A minibinder against a glyoxalase domain protein

The target is a glyoxalase/fosfomycin resistance/dioxygenase domain-containing protein.

Target sequence: MTVSVTNHLNFRGDARAALEFYQSVFGGDLTIVTYKDAHSVQAPSEADQVMWGQVAAKNGFRVMAYDVPSRTPWEQGENAFFVSVRGDSAAEISALWEKLSAGATVAQPLAPSGWTPLYGMLKDRFGVTWVLDVATEYKAS

Starting binder sequence: NFYLNKSSPYYLANLTDDPPENIRRARRFIRYYEAALRLLARQRRAAGGDSAALAEIDELTRYMRKQIRRHQALIAELRAQ

The two are predicted to dock like this:
């Protein structure tokens, strides 16, 4: 049985908006379970916040997210990790980049380089850092 | 204004409160795109008759030129303020 790995992105109230945005970029099915849905509300103002959510697309894109409850310490941090989106089509990666870059801070413009056919890095409007690139012929093993 | 709309990929929320620095950032991006154009030109010369490679190189060349025009327009907008 193969183990799968999925990024679980954490927010403080923005998880629904973030997941809706990622669905608009990558497509796929959006699933939201609120604290109310799960009978786990600890503060009334947080009842509609996301206890668990997911975007899962047929192209293999998948991300999970939740809103960290206000009683739990949390800071988003900087440069602790990046989400990497790698494809084999420059046209597809460029189209995803255009959508994902709405409201973003671009750290490295999407462009060919001596190391990859296409590479870019941005921090999106929810503070998540993404690397988008086209797969190289480097090696599969 | 498209360049000042928060939903635009060119929205200035990632710019500093220092207009000269914002222009320097845009010029730095233009330099990255220009370097990519030089790389694409070398790759085009080396492609031989590979029509699939040539098509991808030409599409990326158009995309790099589009990004240069966008950032030149951004600089013009920043200077008009």
């Amino acid at each position: 049985m193969t183990v799968s790995v999925t990024n679980h992105l954490n927010f403080r109230g923005d998880a629904r908006a973030a997941l809706e945005f990622y669905q608009s970029v990558f497509g796929g099915d959006l699933t939201i379970v609120t604290y109310k849905d799960a009978h786990s509300v600890q503060a009334p103002s947080e009842a509609d916040q996301v206890m668990w959510g997911q975007v899962a697309a047929k192209n293999g894109f998948r991300v999970m997210a939740y809103d960290v409850p206000s009683r739990t310490p949390w800071e988003q941090g900087e440069n602790a990790f990046f989400v990497s989106v790698r494809g084999d089509s420059a046209a597809e990666i460029s189209a995803l980049w255009e959508k994902l870059s709405a409201g973003a801070t671009v750290a490295q413009p999407l462009a060919p380089s001596g190391w990859t056919p296409l590479y870019g890095m941005l921090k999106d409007r929810f503070g998540v850092t993404w690397v988008l690139d086209v797969a190289t012929e480097y090696k599969a093993s | 204004n498209f360049y000042l709309n928060k939903s635009s990929p060119y929205y200035l929320a990632n710019l500093t409160d220092d207009p000269p620095e914002n222009i320097r950032r845009a010029r730095r991006f233009i330099r990255y795109y220009e370097a990519a154009l030089r790389l694409l030109a070398r790759q085009r010369r080396a492609a031989g008759g590979d029509s699939a490679a040539l098509a991808e190189i030409d599409e990326l060349t158009r995309y790099m030129r589009k990004q240069i025009r966008r950032h030149q327009a951004l600089i013009a907008e920043l200077r008009a303020q």

All structures here are computed, and every statement about binding is a prediction drawn from them rather than a measurement.

The binder with lysine 6 to tyrosine, asparagine 14 to tryptophan and tyrosine 32 to alanine should bind far less avidly than its parent, the best design so far, and has no reliable pose. In the parent, Lys6 grazes target Gly103, Asn14 rests on target Thr105, and Tyr32 lies against target Pro109. Aromatic rings pack well on proline, so losing Tyr32 may matter, as may crowding the binder's loop.

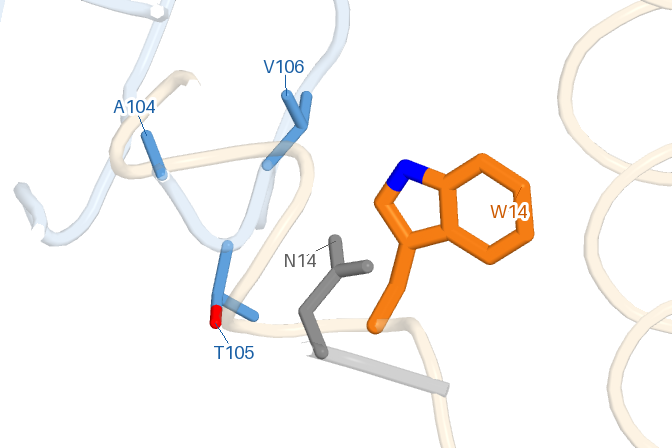
Asparagine 14 to tryptophan is laid onto the parent's pose near target Ala104, Thr105 and Val106, with the old side chain gray, the new one orange and target residues blue. In every panel, a dashed line is a polar contact in that particular model; the text follows the consensus of the predictions, so the two can differ.

Following glutamate 56 to asparagine and leucine 60 to histidine, the binder is predicted to bind much less tightly, and cannot be placed with confidence. Both parent residues, on helix 2, touch target Ala90, and Leu60 also meets target Pro112 and Leu118. A polar ring probably suits this hydrophobic patch poorly.

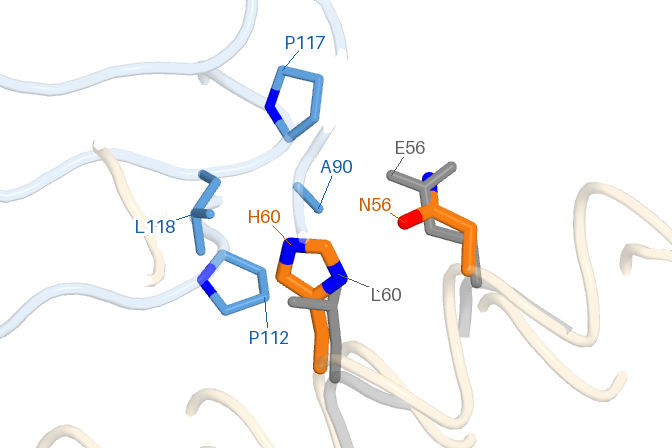
Leucine 60 to histidine and glutamate 56 to asparagine are laid onto the parent's pose near target Ala90, Pro112, Pro117 and Leu118.

With leucine 40 to phenylalanine, glutamate 56 to arginine and glutamate 59 to glutamine, predicted binding suffers greatly, and the pose is again uncertain. The parent's Leu40 sits on target Pro112, Glu56 touches target Ala90, and Glu59 only brushes target Ala91. Extra bulk on helix 1 or the shift toward positive charge on helix 2 could be responsible.

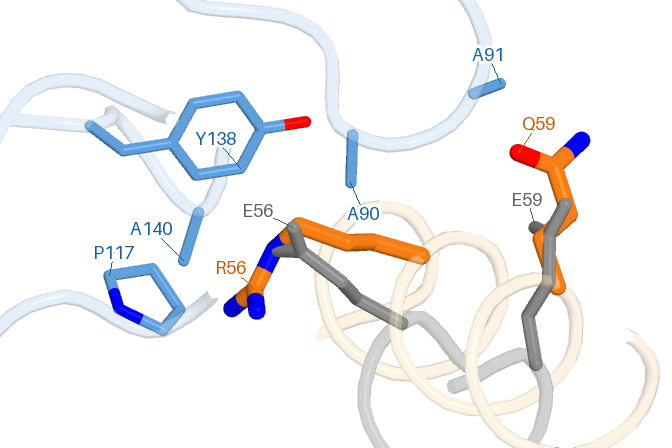
Glutamate 56 to arginine and glutamate 59 to glutamine are shown near target Ala90, Ala91 and Pro117.

The binder with asparagine 14 to proline and alanine 36 to methionine should bind far less avidly, and no dependable complex emerges. Proline constrains the loop where the parent meets target Thr105. The binder's Ala36 lies just within reach of target Ala111 and Pro112, a gap that may be too narrow for methionine.

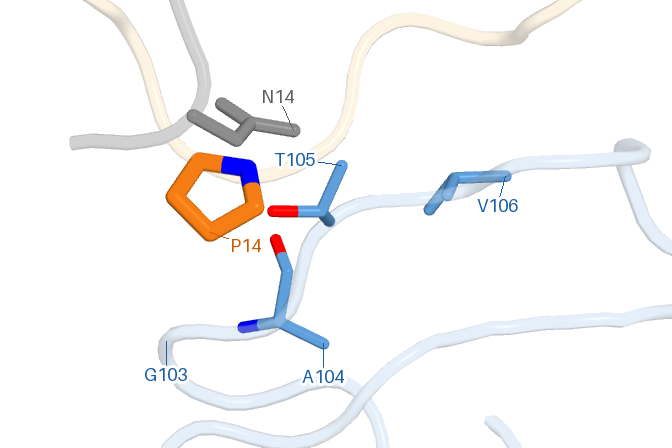
Asparagine 14 to proline is laid onto the parent's pose beside target Gly103 through Val106.

Following lysine 6 to glutamate, the binder is expected to bind about as tightly as the parent, which is retained. The faint contact with target Gly103 disappears. That a charge reversal matters so little suggests this loop side chain contributes little in this parent.

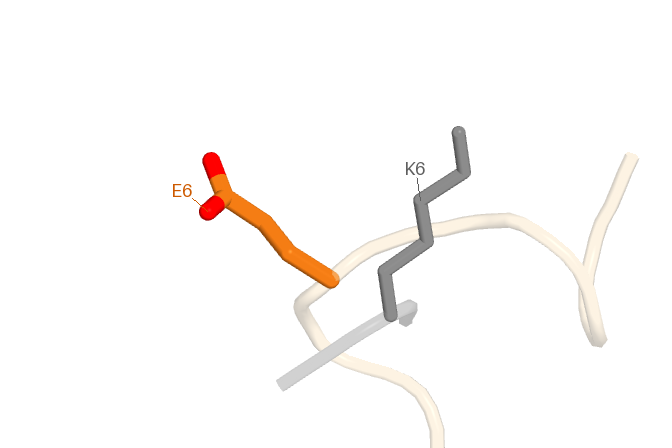
Lysine 6 to glutamate is shown with no target residue close enough to draw.

For glutamate 56 to valine and leucine 60 to aspartate, predicted binding falls steeply, leaving no trustworthy pose. In the parent's arrangement, aspartate would face target Ala90, Pro112 and Leu118, and burying a charge there is likely costly. As in the histidine step, however, binder position 56 changes too and may share the blame.

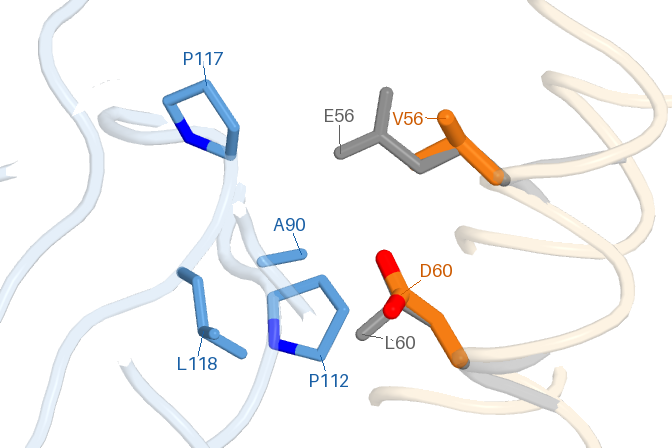
Leucine 60 to aspartate and glutamate 56 to valine are laid onto the parent's pose near target Ala90, Pro112, Pro117 and Leu118.

The binder with tyrosine 10 to serine and leucine 60 to isoleucine should bind more avidly, and it becomes the parent. Tyr10 has no lasting contact, whereas Ser10 hydrogen bonds to the backbone of target Glu98 and, through its own backbone, to target Ser101. Ile60 keeps leucine's hydrophobic partners and adds target Pro117. Elsewhere, binder Tyr32 gains a hydrogen bond to target Gln108, while binder Ala36 and Glu56 settle on target Pro112 and Pro117, respectively. Either substitution could produce this closer fit.

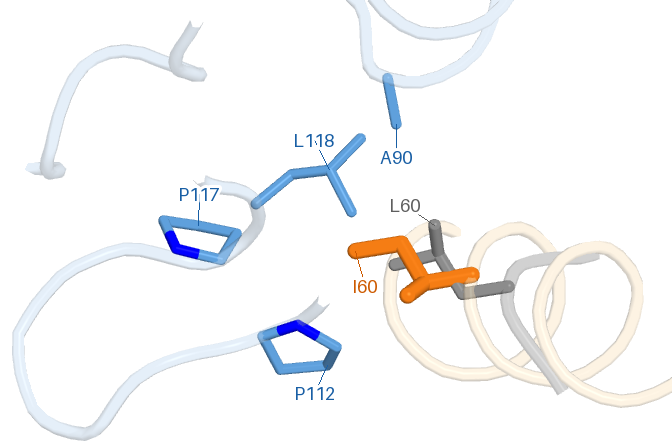
Leucine 60 to isoleucine is shown among target Ala90, Pro112, Pro117 and Leu118.

Following tyrosine 63 to leucine, glutamine 67 to tyrosine and alanine 73 to glycine, the binder is predicted to bind more tightly, and all three are carried forward. Leu63 gives up tyrosine's contact and hydrogen bond with target Glu98, stays on target Ser94, and reaches target Leu118, which binder Ile60 leaves. Tyr67 preserves glutamine's hydrogen bond to Glu98 and also packs against it. Position 73 stays clear of the target.

The salt bridge to target Glu98 passes from binder Arg70 to Lys66, and binder Ser10 and Tyr11 come to rest on target Ser101 and Glu98, respectively. Helix 2 seems better matched, with leucine facing leucine and a hydroxyl facing the carboxylate, though no substitution is tested alone.

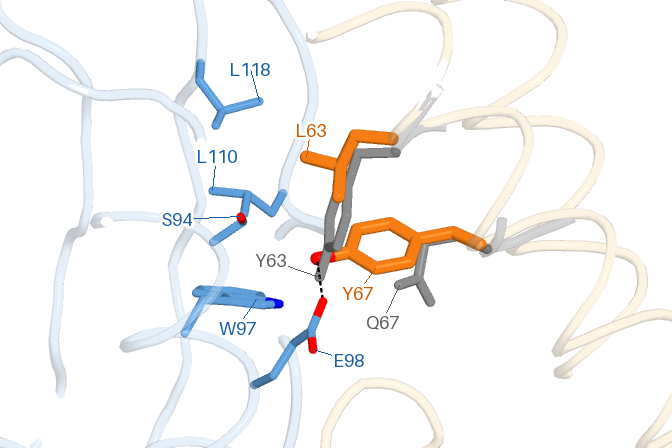
Tyrosine 63 to leucine and glutamine 67 to tyrosine are shown near target Ser94, Trp97, Glu98 and Leu118.

With phenylalanine 29 to glutamate and tyrosine 67 to phenylalanine, predicted binding suffers badly. Glu29 still touches target Pro109 but loses target Val106. Phe67 packs on target Glu98 and Leu110 but has no hydroxyl to bond with the carboxylate. Binder Arg70 regains its salt bridge, while the binder's loop loses contacts at Ser10, Tyr11 and Asn14. Both a charge on a nonpolar surface and the missing hydrogen bond are plausible causes.

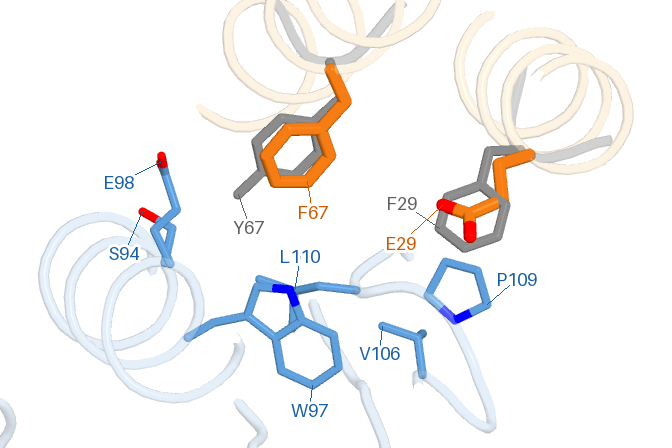
Tyrosine 67 to phenylalanine and phenylalanine 29 to glutamate are shown near target Glu98, Val106, Pro109 and Leu110.

The binder with asparagine 14 to glutamine and glutamate 56 to lysine should bind less avidly, and it adopts a different pose. The parent's Asn14 packs on target Thr105 and Val106 and hydrogen bonds to the Val106 backbone, but the longer Gln14 holds nothing steadily. Position 56 leaves target Pro117, with the lysine touching target Pro109 and bonding to the backbone of target Ala107. These new contacts apparently fail to repay those lost.

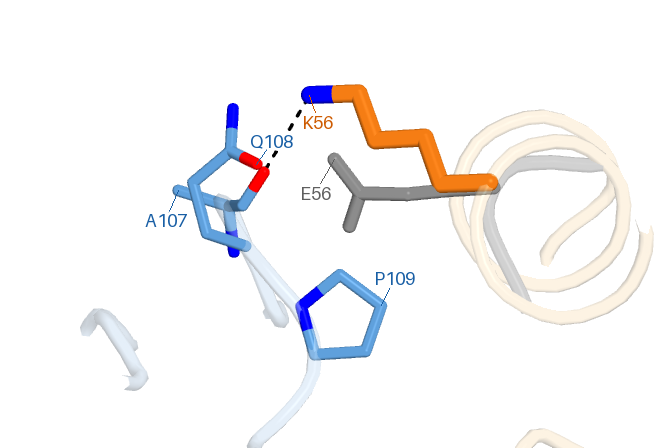
Glutamate 56 to lysine is shown near target Ala107, Gln108 and Pro109, with the parent laid onto the new pose.

Following alanine 13 to leucine, the binder is expected to bind much less tightly. In the loop, Ala13 fits against target Ala104, while Leu13 finds no stable contact, and the return of binder Arg70's salt bridge to target Glu98 does not compensate. This lone substitution suggests there is room for a methyl group but not for a branched chain.

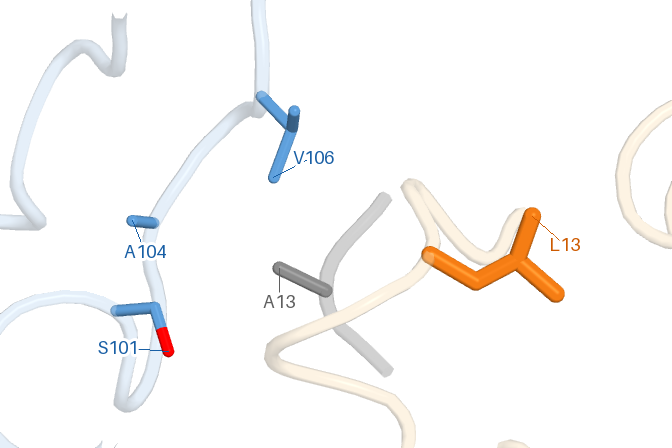
Alanine 13 to leucine is shown near target Ser101, Ala104 and Val106.

For tyrosine 11 to asparagine, methionine 64 to leucine and tyrosine 67 to lysine, predicted binding drops sharply, and the binder's placement is in doubt. Both parent tyrosines pack on target Glu98, and Met64 covers target Ala111 and Pro112. Lysine could in principle pair with the glutamate, but charge may be a poor substitute for the rings, and leucine may lack methionine's reach.

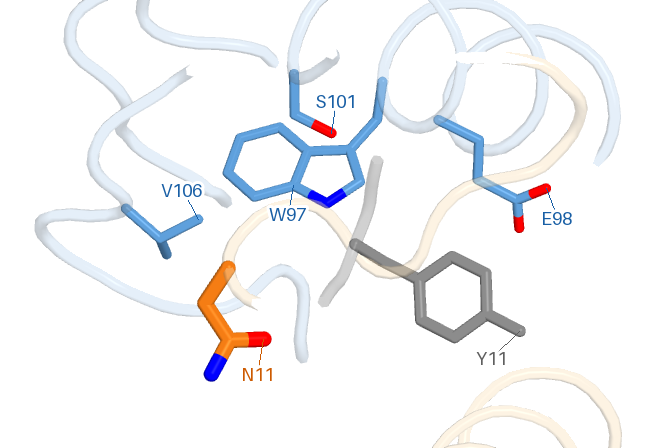
Tyrosine 11 to asparagine is laid onto the parent's pose near target Trp97, Glu98, Ser101 and Val106.

The binder with serine 10 to tryptophan, tyrosine 32 to leucine and lysine 66 to arginine should bind far less avidly, with no credible pose. The parent's Ser10 nestles against target Glu98 and Ser101, where tryptophan probably cannot fit. Leucine cannot reproduce Tyr32's hydrogen bond to target Gln108 or its flat face on target Pro109 and Ala111. Arginine keeps the charge with which Lys66 pairs to Glu98, making it the least obvious suspect.

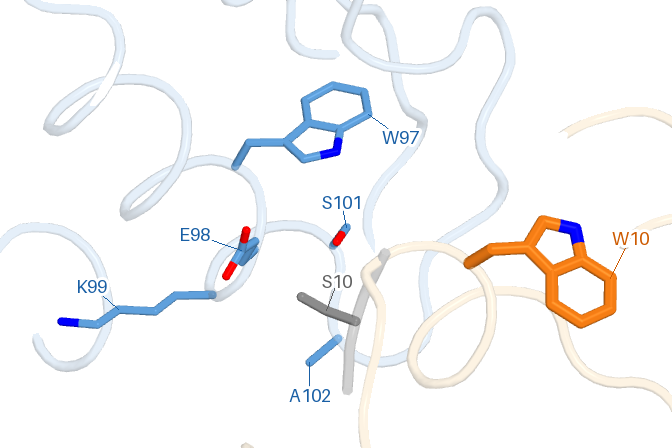
Serine 10 to tryptophan is laid onto the parent's pose near target Glu98, Lys99 and Ser101.

Following serine 10 to arginine, tyrosine 11 to glutamine and phenylalanine 29 to glutamine, the binder is predicted to bind much less tightly. Both loop positions let go of target Glu98, and position 10 also releases target Ser101. Gln29, like glutamate before it, keeps target Pro109 but loses Val106. Renewed contacts from binder Ile60 to target Leu118 and binder Arg70 to Glu98 are not enough, suggesting that shape matters more here than added polar groups.

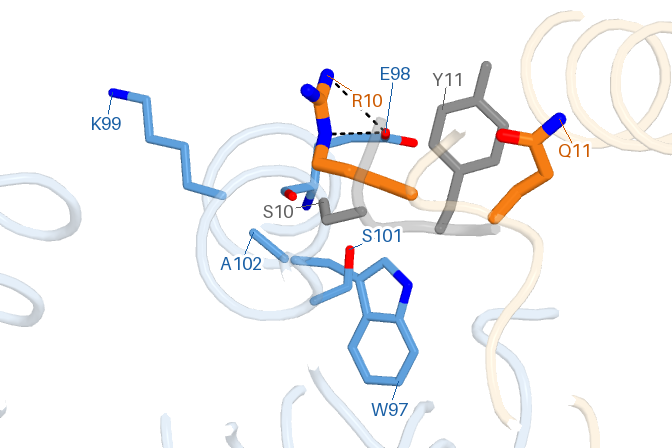
Serine 10 to arginine and tyrosine 11 to glutamine are shown near target Trp97, Glu98 and Ser101.

With asparagine 14 to arginine and phenylalanine 29 to isoleucine, predicted binding suffers severely. Arg14 exchanges asparagine's hold on target Thr105 and Val106 for a backbone-to-backbone hydrogen bond with target Ala104. Ile29 reaches neither target Val106 nor Pro109, so hydrophobicity alone seems insufficient. The binder's loop appears to slip, as Pro9 meets target Glu98, Tyr11 leaves it, and Ser10 loses contacts with target Ser101.

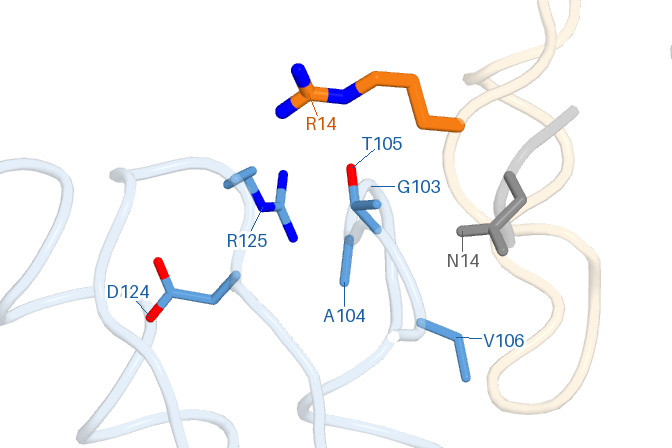
Asparagine 14 to arginine is shown near target Ala104, Thr105, Val106 and Arg125.

The binder with histidine 71 to threonine should bind far more avidly, and the substitution is kept. Neither side chain at this helix 2 position has steady contact with the target. The differences lie in the binder's loop, where Ser8 gains a backbone-to-backbone hydrogen bond with target Gly103. Binder Ser10 trades its own backbone's bond to target Ser101 for packing on target Ala104 and a bond to that residue's backbone. The smaller threonine may let the loop reseat, but the contacts do not show how.

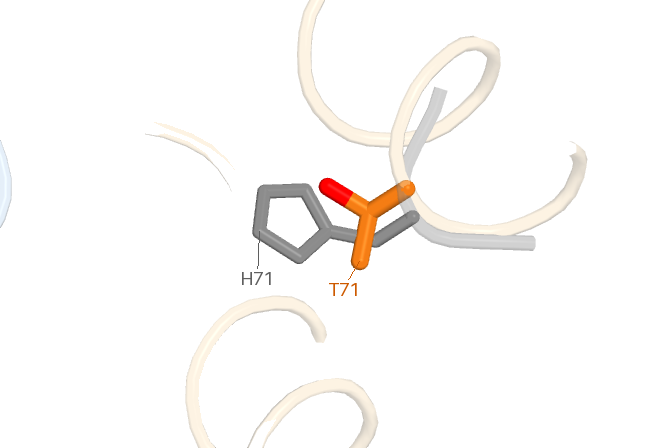
Histidine 71 to threonine is shown with no target residue close enough to draw.

This is the best design overall, with a confidently modelled interface and far stronger predicted binding than the start. It carries the substitutions to Ser10, Ile60, Leu63, Tyr67, Thr71 and Gly73.

Final binder sequence: NFYLNKSSPSYLANLTDDPPENIRRARRFIRYYEAALRLLARQRRAAGGDSAALAEIDEITRLMRKYIRRTQGLIAELRAQ

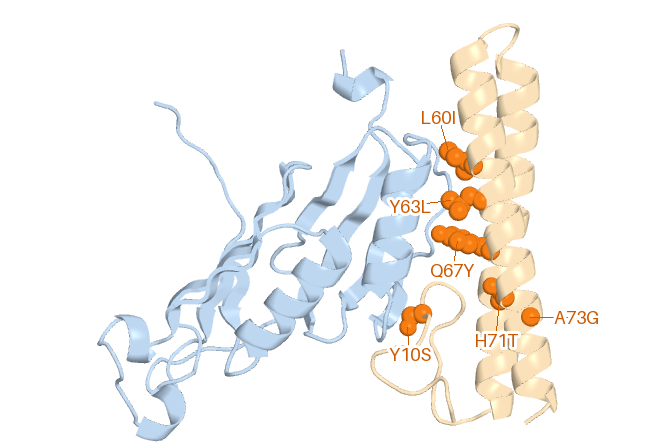
The final complex is shown with the target pale blue, the binder pale orange and the side chains that differ from the start as orange spheres.

The predictions favor a binder that covers the target's proline-rich surface with well-fitted nonpolar groups. On helix 1, that means aromatic Phe29, Tyr32 and Tyr33 on target Pro109, with the Tyr32 hydroxyl reaching target Gln108, and small Ala36 alongside Leu39 and Leu40 on target Pro112. On helix 2, Ile60, Leu63 and Met64 together cover target Ala90, Ala111, Pro112, Pro117 and Leu118, with binder Glu56 at the edge. Target Glu98 is best met by binder Tyr11 and Tyr67, supported by salt bridges from Lys66 and Arg70.

In the binder's loop, the predictions favor compact Ser10, Ala13 and Asn14, which allow close approach to the target from Ser101 to Val106, with backbone hydrogen bonds from binder Lys6 and Ser8 to target Gly103. Behind the interface, they prefer threonine to histidine at binder position 71. They discourage bulk at binder positions 10, 13, 14 and 36, polar or charged groups at 29 and 60, and loss of the rings at 11, 29, 32 and 67. Of these preferences, only those at 13 and 71 rest on single substitutions, and the others are inferred from contacts and combined changes.